# Reading a Nanobody Interface, One Mutation at a Time

The target is the anti-sigma factor antagonist from Desulfomonile tiedjei, possibly one domain of it. The binder is a nanobody, numbered here straight along its chain rather than by an antibody scheme. Every structure and every outcome below is computed by a model; none is a laboratory measurement.

Target sequence: MDSKEESELMEVERMDGVTIVHADERLDASMAPKLKSLIKELAQEQGVKLVLNLQKTRLIDSSGCGELVAALKTVFKNHGDMKIANPTPQANALFQLTRLHRILDIHESLESAVKSFQ

Starting design: QVQLQESGGGLVQAGGSLRLSCTTSGLISGIRTLSWFRQAPGEEREFVGAILRSLGVTDYADSVKGRFTISRDNAKNTFYLQMNSLKTEDTAVYYCAASRTTRASSGENIDYWGQGTQVTVSS

Co-folded model of the target and the binder:
Amino acid sequence: MDSKEESELMEVERMDGVTIVHADERLDASMAPKLKSLIKELAQEQGVKLVLNLQKTRLIDSSGCGELVAALKTVFKNHGDMKIANPTPQANALFQLTRLHRILDIHESLESAVKSFQ
Amino acid sequence: QVQLQESGGGLVQAGGSLRLSCTTSGLISGIRTLSWFRQAPGEEREFVGAILRSLGVTDYADSVKGRFTISRDNAKNTFYLQMNSLKTEDTAVYYCAASRTTRASSGENIDYWGQGTQVTVSS
């Protein structure tokens, strides 16, 4: 049964109480508002366990970084947690430069991120 | 491994203010959230508010929004609950708490608890 996700550019998958958002190739000014809207919707579930999968994400700019911080704040204010999975080497380098690695809970694999909610 | 100690409780008249302190010690490197809960006699422990350690952002229960403020002094390893415009229904034992998760509004996700300090608001 085919069903379109709420976002045409970001697939959402649910697995054993964890909500996984598969980010697209860009996390920039064009995509940050879409991620913001999606996170706001998903965080309506109190205590949401959220993983943002960056496996496909090749471009992240200052708008994207700002949205990652804003997303964590949104999830926190709704009593949940957000984890990052599968950043590319380029994304990891940016996270270190901006010190986001000290703020975000970053996992090398989707499996590790999902399991950490146990 | 993390010890929490509350202080600053006491008796205060309705409409008054009181500041609680929570001093933290031990291995705090894995703690993501510091929070306050309270428990009135015969009731379950309820969430009051929390601060996310990495970003300093705060969150509050609806019953205390606009009246209570959480702040911190990292040099003293202490965080605070400033309670203004106190009401008799704020009477409770107040606990500080620490959690390795941001899902800290439920007591089941709290890893460490303080011993509690009594706040009594008289009319």

## How the starting design sits

The nanobody lies over a target helix running from Val69 to Asn78, and reaches His79, Asp81 and Ile103 nearby. From CDR2, Leu52 covers Leu72 and Phe76, Leu55 sits among Val69, Lys73 and Ile103, and Val57 rests on Lys73, Phe76 and Lys77. Asp59 hydrogen-bonds to His79. From CDR1, Arg32 forms a salt bridge with Asp81. From CDR3, Thr102 hydrogen-bonds to Asp81, while Arg103 lies near Lys49, a charge like its own.

This design is the first template. A trial that ranks higher replaces it; otherwise the template stays.

## The Phe76 surface and the His79 loop

Trial 1. Problem: Ile51→Glu and Ser105→Ala are made together. Binder Ile51 only grazes Phe76, and Ser105 touches His79. Does either side chain matter?

Solution: The pair is predicted to be neutral, and the template stays. Glu51 still just reaches Phe76, and Ala105 still touches His79. Probably neither original side chain contributes much.

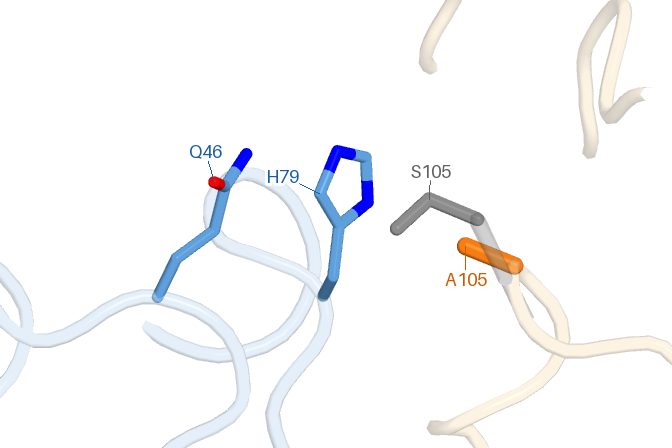
Ser105→Ala in close-up, old side chain gray, new one orange, with target residues Gln46 and His79 in blue. Each close-up shows one of several predicted models, with close polar atoms joined by dashes; only those that persist from model to model count as bonds in the text.

Trial 2. Problem: Leu55→Asp changes a residue set among Val69, Lys73 and Ile103. Thr102→Ile changes one that touches Phe76 and hydrogen-bonds to Asp81 and the backbone of Gly80. Can the interface absorb both?

Solution: Predicted binding is much weaker, so the template is kept. The model no longer places the complex with confidence, leaving no new contacts to read. A likely factor is the charge Asp55 brings toward nonpolar Val69 and Ile103, though the trial cannot separate the two mutations.

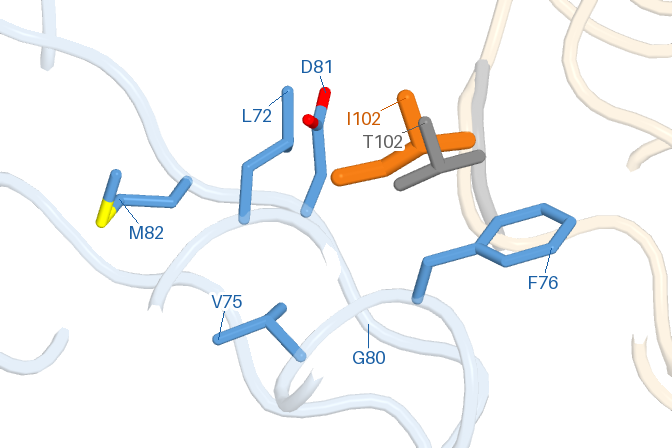
Thr102→Ile laid onto the earlier design's pose, near target residues Phe76, Gly80 and Asp81.

Trial 3. Problem: Thr58→Leu, Asp59→Tyr and Arg103→Gly arrive together. Thr58 hydrogen-bonds to Lys77 through its backbone; Asp59 touches Phe76 and Lys77 and hydrogen-bonds to His79; Arg103 lies against Lys49, Gly80 and Asp81. What happens when all three change?

Solution: The variant ranks far lower and is dropped. Its pose is too uncertain to interpret. Gly103 has no side chain to replace Arg103's contacts, which may be part of the loss.

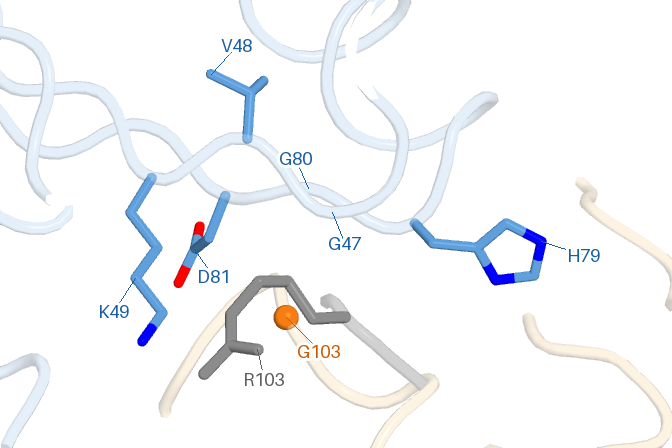
Arg103→Gly in close-up, with target residues Lys49, Gly80 and Asp81.

Trial 4. Problem: Val57→Thr swaps a nonpolar side chain for a polar one of similar size over Lys73, Phe76 and Lys77. Thr102→Ala removes the group that hydrogen-bonds to Asp81 and Gly80. Is this a gain or a loss?

Solution: Predicted binding is stronger, and Thr57 and Ala102 enter the template. Thr57 keeps all of Val57's neighbors. Ala102 keeps Phe76 and Asp81 but loses the hydrogen bonds, while the Arg103 side chain gains one to the backbone of Gly47. That gain may offset the loss; the contacts do not fully explain the improvement.

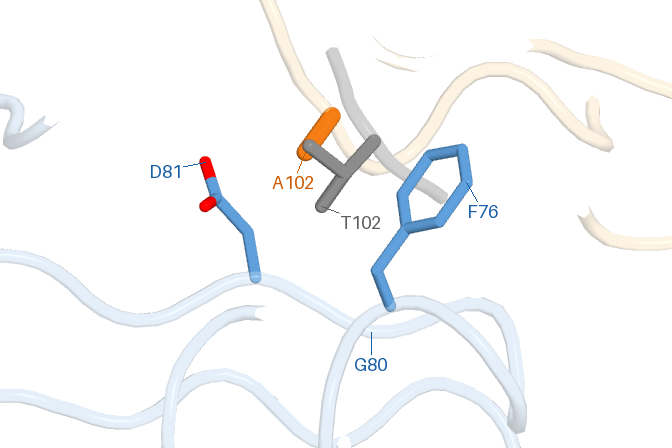
Thr102→Ala in close-up, with target residues Phe76, Gly80 and Asp81.

Trial 5. Problem: Leu52→Val, Leu55→Thr and Thr57→Val alter three neighbors in CDR2. Leu52 covers Leu72 and Phe76; Leu55 meets Val69, Lys73 and Ile103; Thr57 spans Lys73, Phe76 and Lys77. Can smaller side chains at 52 and 55 do the same work?

Solution: The set is predicted to be strongly deleterious, and the template stands. No reliable pose emerges. Val57 was present in the starting design, so suspicion falls more on the shorter side chains at 52 and 55, which probably cover less nonpolar surface.

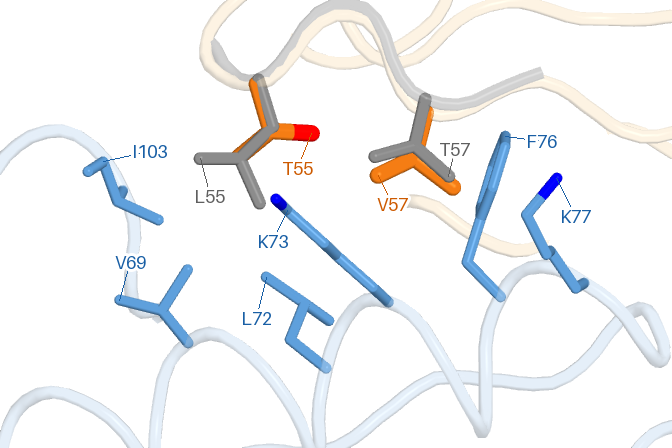
Leu55→Thr and Thr57→Val laid onto the earlier design's pose, with target residues Val69, Lys73, Phe76 and Ile103.

## The Asp81 edge

Trial 6. Problem: Arg32→Asn and Arg103→Gly remove two positive charges. Arg32 bridges to Asp81, with Lys83 also near; Arg103 hydrogen-bonds to the backbone of Gly47 and touches Gly80, Asp81 and Phe117, close to Lys49. Are these charges needed?

Solution: Affinity is expected to be greatly reduced, and the template is unchanged. Asn32 only skims Arg102 and Ile103, while Gly103 hydrogen-bonds to Asp81 through its backbone. Ala50 gains Phe76, but Thr33 and Ala102 lose it and Leu52 loses Leu72. Losing the Arg32–Asp81 charge pair is a plausible contributor.

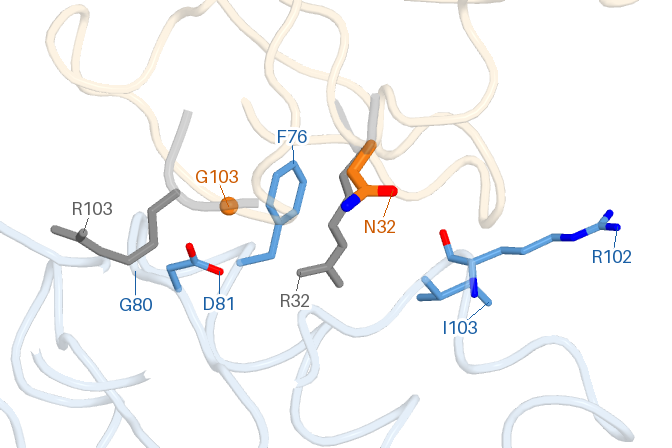
Arg103→Gly and Arg32→Asn, the old binder laid onto the new pose, with target residues Asp81, Arg102 and Ile103.

Trial 7. Problem: Ala102→Thr restores a hydroxyl beside Phe76 and Asp81. Ser105→Trp puts a large aromatic ring where a small residue touches His79. Do the extra groups help?

Solution: Predicted binding is weaker, and neither mutation is kept. Thr102 does hydrogen-bond to Asp81, and Trp105 to the backbone of His79. Yet Leu52 loses Leu72, Ser54 loses Ile103, and Thr58 loses its backbone hydrogen bond to Lys77. Trp105's bulk may cost more than its new contact returns.

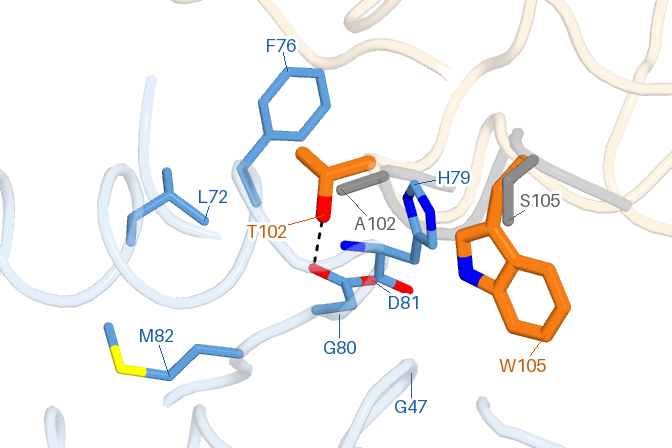
Ala102→Thr and Ser105→Trp in close-up, with target residues Phe76, His79 and Asp81.

## The Ile103 patch

Trial 8. Problem: Ser54→Leu enlarges a small polar residue touching Ile103. Thr58→Glu adds a negative charge where Thr58 makes a backbone hydrogen bond to Lys77. Which way does the balance tip?

Solution: The pair ranks higher, and Leu54 and Glu58 join the template. Leu54 reaches both Arg102 and Ile103, and Asp59 now also touches His79. Glu58 loses the backbone hydrogen bond and lies only at the fringe of Phe76 and Lys77. The larger nonpolar surface of Leu54 is a likely help, though Glu58's share is unknown.

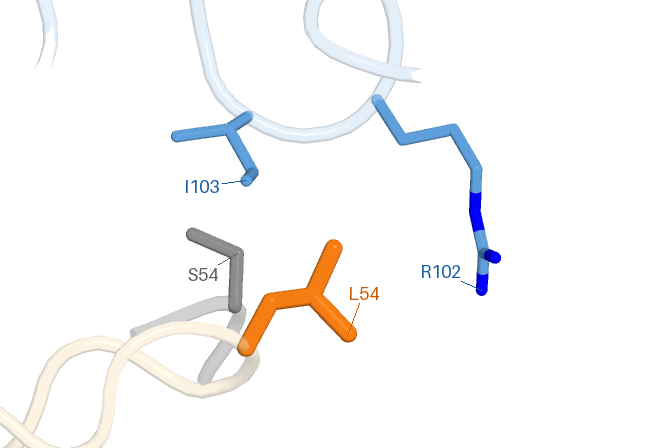
Ser54→Leu in close-up, with target residues Arg102 and Ile103.

Trial 9. Problem: Leu55→Ile and Thr57→Ile put branched nonpolar side chains over the helix, and Ser105→His puts a ring beside His79. Leu55 touches Val69, Lys73 and Ile103; Thr57 touches Lys73, Phe76 and Lys77. Is Ile a fair stand-in for Leu?

Solution: Predicted binding is greatly reduced, so the template stays. Ile55 keeps only Ile103. Ile57 keeps its neighbors, His105 gains a hydrogen bond to His79, and Glu58 gains a backbone one to Lys77. Leu54 loses Ile103 and Asp59 loses its packing on His79. The poorer coverage by Ile55 may matter most, but the mutations are not separated.

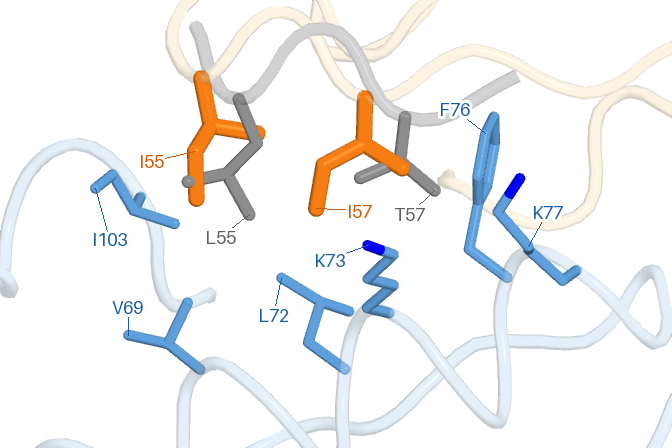
Thr57→Ile and Leu55→Ile in close-up, with target residues Val69, Lys73, Phe76 and Ile103.

Trial 10. Problem: Arg32→Lys keeps the charge that pairs with Asp81 and Asp105. Leu52→Tyr places a ring over Leu72 and Phe76, and Leu55→Thr shortens the residue beside Val69, Lys73 and Ile103. Does the surface accept them?

Solution: The trio is expected to reduce affinity sharply and is discarded. The predicted pose is unreliable. Thr55 is smaller and more polar than Leu55, a poor match for Val69 and Ile103, but the blame cannot be assigned.

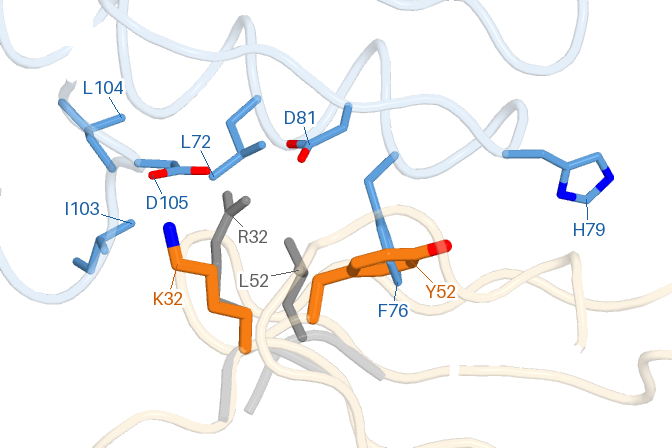
Arg32→Lys and Leu52→Tyr laid onto the earlier design's pose, with target residues Leu72, Phe76, Asp81 and Asp105.

Trial 11. Problem: Leu54→Ile reshapes the side chain on Arg102 and Ile103, Thr57→Ser trims the one on Lys73, Phe76 and Lys77, and Ser105→Tyr enlarges the one at His79. Do they add up to a change?

Solution: Predicted binding is essentially unchanged, and the template is retained. Ile54 holds both neighbors, Ser57 keeps only Phe76, and Tyr105 adds Gly47 to His79. Tyr105's wider contact may compensate for the smaller Ser57.

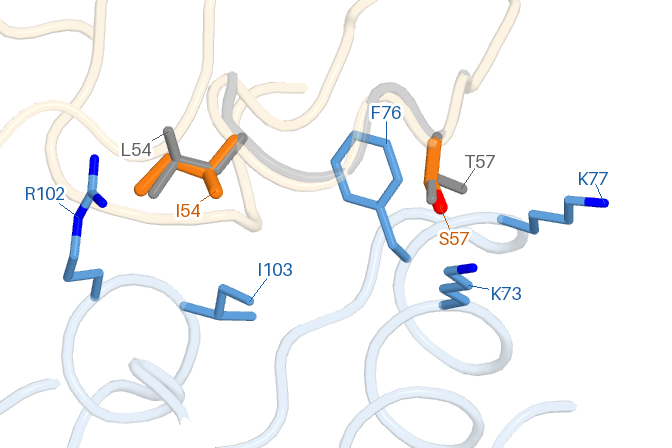
Thr57→Ser and Leu54→Ile in close-up, with target residues Lys73, Phe76, Arg102 and Ile103.

## Asp59 and the helix surface

Trial 12. Problem: Leu55→Met offers a longer nonpolar side chain to Val69, Lys73 and Ile103. Asp59→Trp replaces an acid that touches Phe76, Lys77 and His79 and hydrogen-bonds to His79. Can size make up for polarity?

Solution: Far from it: the variant ranks far lower, and the template remains. There is no dependable pose to inspect. Trp59 lacks Asp59's negative charge, which may hurt beside Lys77.

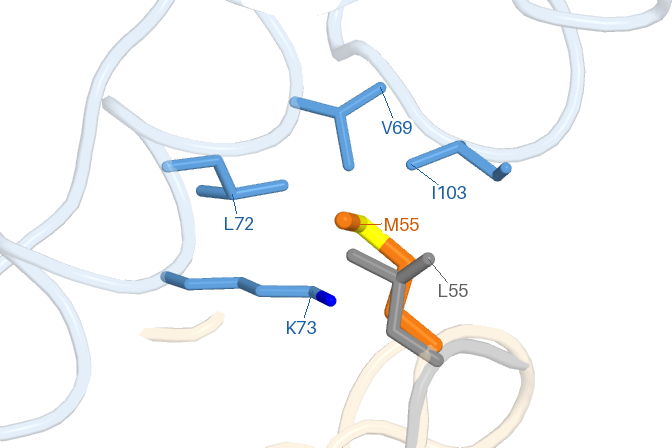
Leu55→Met laid onto the earlier design's pose, with target residues Val69, Lys73 and Ile103.

Trial 13. Problem: Arg32→Lys is tried with two aromatic residues, Thr57→Trp and Asp59→Tyr. The originals pair with Asp81 and Asp105, cover Lys73, Phe76 and Lys77, and hydrogen-bond to His79, respectively. Does more ring surface suit the helix?

Solution: The combination is predicted to be highly deleterious and goes no further. Lys32 keeps Asp81 but not Asp105. Trp57 spreads over Val69, Leu72, Lys73 and Phe76, and Tyr59 touches Phe76 and His79 without Asp59's hydrogen bond. Ser105 gains one to His79, but Thr33 loses Phe76, Leu52 loses Leu72 and Leu54 loses Arg102. The bulk of Trp57 may disturb these neighbors.

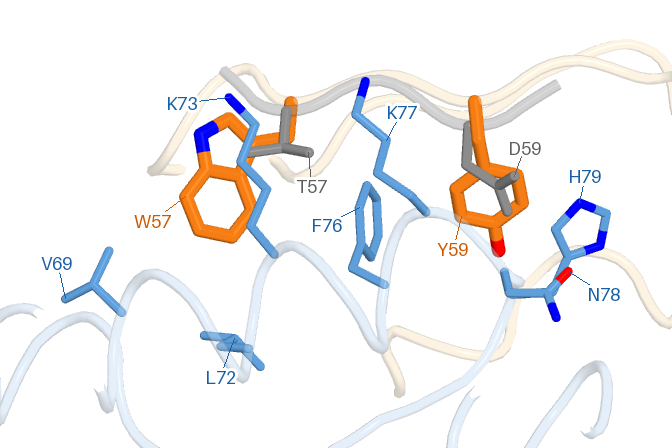
Thr57→Trp and Asp59→Tyr in close-up, with target residues Leu72, Lys73, Phe76 and His79.

## From the Asp81 edge back to the helix

Trial 14. Problem: Arg32→Phe trades the charge facing Asp81 and Asp105 for an aromatic ring. Thr57→Gln lengthens the polar side chain over Lys73, Phe76 and Lys77. Will the template's grip hold?

Solution: Predicted binding is far weaker, and both mutations are rejected. The model loses confidence in the placement. Phe32 cannot pair with the two acids, a probable part of the cost.

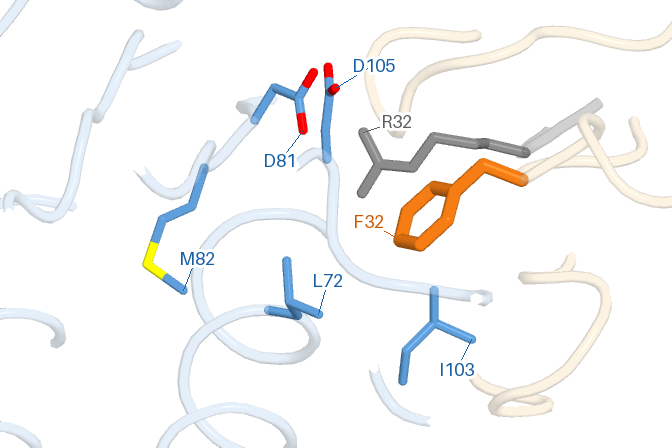
Arg32→Phe in close-up, with target residues Asp81 and Asp105.

Trial 15. Problem: Ile51→Thr changes a residue at the margin of Phe76. Asp59→Gln removes a charge but keeps a polar side chain near Phe76, Lys77 and His79. Is polarity enough?

Solution: The pair ranks level with the template, which stays. Thr51 remains marginal. Gln59 hydrogen-bonds to His79 and to the backbone of Phe76; Phe47 and Ser105 also gain contact with His79. Gln59's polar group probably stands in for the acid.

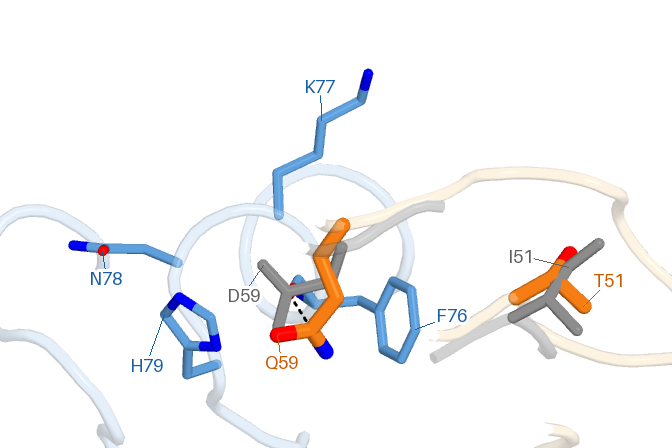
Asp59→Gln and Ile51→Thr in close-up, with target residues Phe76, Lys77 and His79.

Trial 16. Problem: Arg32→Ile places a nonpolar side chain opposite Asp81 and Asp105. Thr57→Met places a longer one over Lys73, Phe76 and Lys77. Can greasy contact replace charge?

Solution: Affinity is expected to fall steeply, and the template is untouched. Again the pose cannot be trusted. Ile32, being uncharged, cannot restore the salt bridges, though Met57 may also contribute.

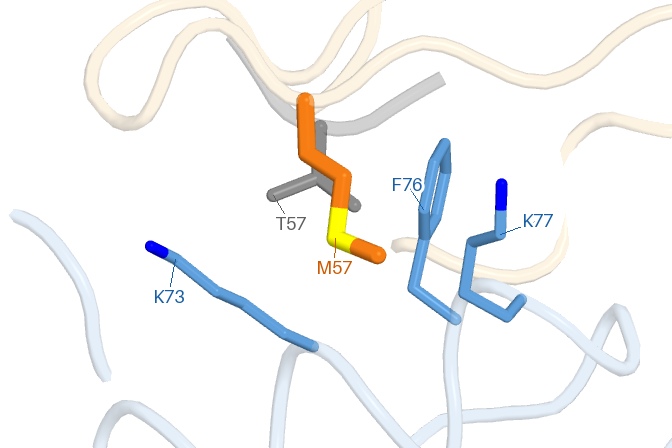
Thr57→Met in close-up, with target residues Lys73, Phe76 and Lys77.

Trial 17. Problem: Arg32→Lys, Ala102→Thr and Arg103→Met are combined. Arg32 bridges to Asp81 and Asp105; Ala102 touches Phe76 and Asp81, with a backbone hydrogen bond to the latter; Arg103 hydrogen-bonds to the backbone of Gly47 and lies near Lys49. What do the three do together?

Solution: They are predicted to be beneficial, and Lys32, Thr102 and Met103 enter the template. Lys32 gives up the salt bridges and rests on Arg102, Ile103 and Leu104. Thr102 hydrogen-bonds to Asp81 and touches Leu72; Met103 contacts Asp81 and Phe117, with a backbone hydrogen bond to Asp81. Ala104 gains Phe76, while Arg53 comes near like-charged Arg102. Removing Arg103's repulsion with Lys49 may help, but no mutation is isolated.

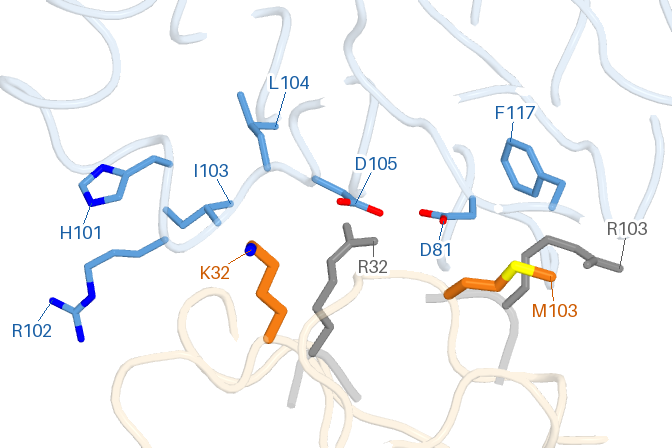
Arg103→Met and Arg32→Lys in close-up, with target residues Asp81, Arg102, Ile103 and Phe117.

Trial 18. Problem: Thr57→Arg brings a positive charge to Lys73, Phe76 and Lys77. Asp59→Glu keeps the acid but lengthens it; Asp59 touches Phe76, Lys77 and His79 and hydrogen-bonds to His79's side chain and backbone. Is the longer acid equivalent, and is the new charge welcome?

Solution: Predicted binding is much reduced, and the template stands. No confident arrangement is found. Arg57 probably meets repulsion from Lys73 and Lys77; Glu59's effect cannot be separated.

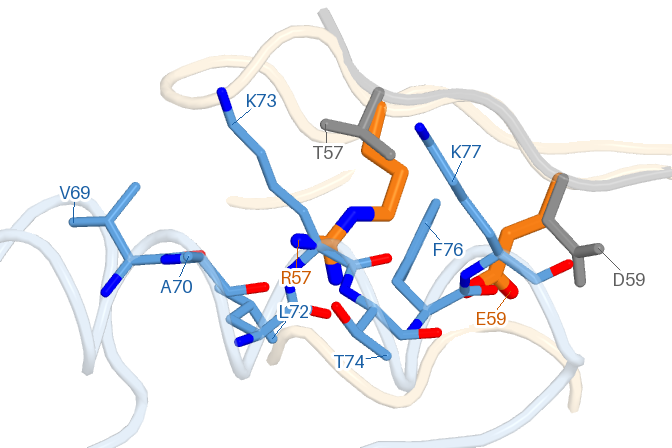
Asp59→Glu and Thr57→Arg laid onto the earlier design's pose, with target residues Lys73, Phe76 and Lys77.

## The final complex

The best design is the template from trial 17. It differs from the start by Arg32→Lys, Ser54→Leu, Val57→Thr, Thr58→Glu and Arg103→Met; position 102 is back to Thr. Its predicted binding is far stronger than the starting design's, and its modelled interface is confident.

Final design: QVQLQESGGGLVQAGGSLRLSCTTSGLISGIKTLSWFRQAPGEEREFVGAILRLLGTEDYADSVKGRFTISRDNAKNTFYLQMNSLKTEDTAVYYCAASRTTMASSGENIDYWGQGTQVTVSS

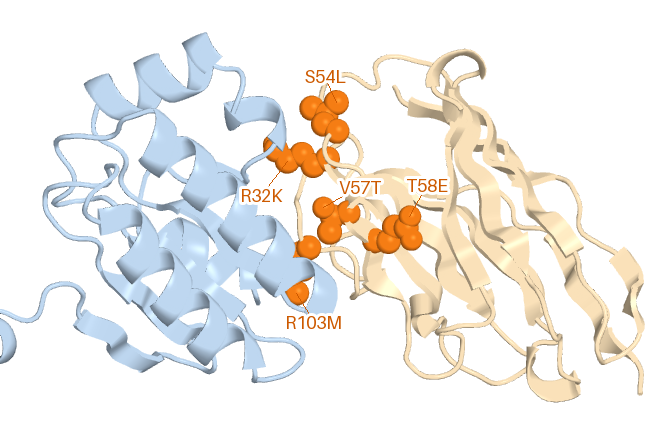
The whole final complex, target pale blue and binder pale orange, with side chains that differ from the start as orange spheres.

## What this target wants from a binder

The predictions favor a nonpolar CDR2 core. Leu52 and Leu55 cover Leu72, Phe76, Val69 and Ile103, and every trial replacing either one ranks far lower, always alongside other mutations. Leu54 extends this patch, and Ile appears tolerated there.

Over Lys73, Phe76 and Lys77, position 57 favors a small side chain: Thr is best supported, and Ser is tolerated in company. Trials with larger residues there fall, and Arg also adds like charge. Position 59 wants a compact acid, or possibly Gln, to hydrogen-bond with His79; trials with Tyr, Trp or Glu fall.

Near Asp81, position 32 looks best with a positive charge. Asn, Phe and Ile appear only in trials that fail badly, while Lys succeeds only in trial 17's company. Thr and Ala both work at 102. Met103 is favored in the final combination, whereas Gly103 accompanies large losses. At 105, small residues suffice, and Trp or His brings no predicted benefit.

These lessons mostly come from grouped mutations, so they are best treated as guides for the next design, not as proven rules.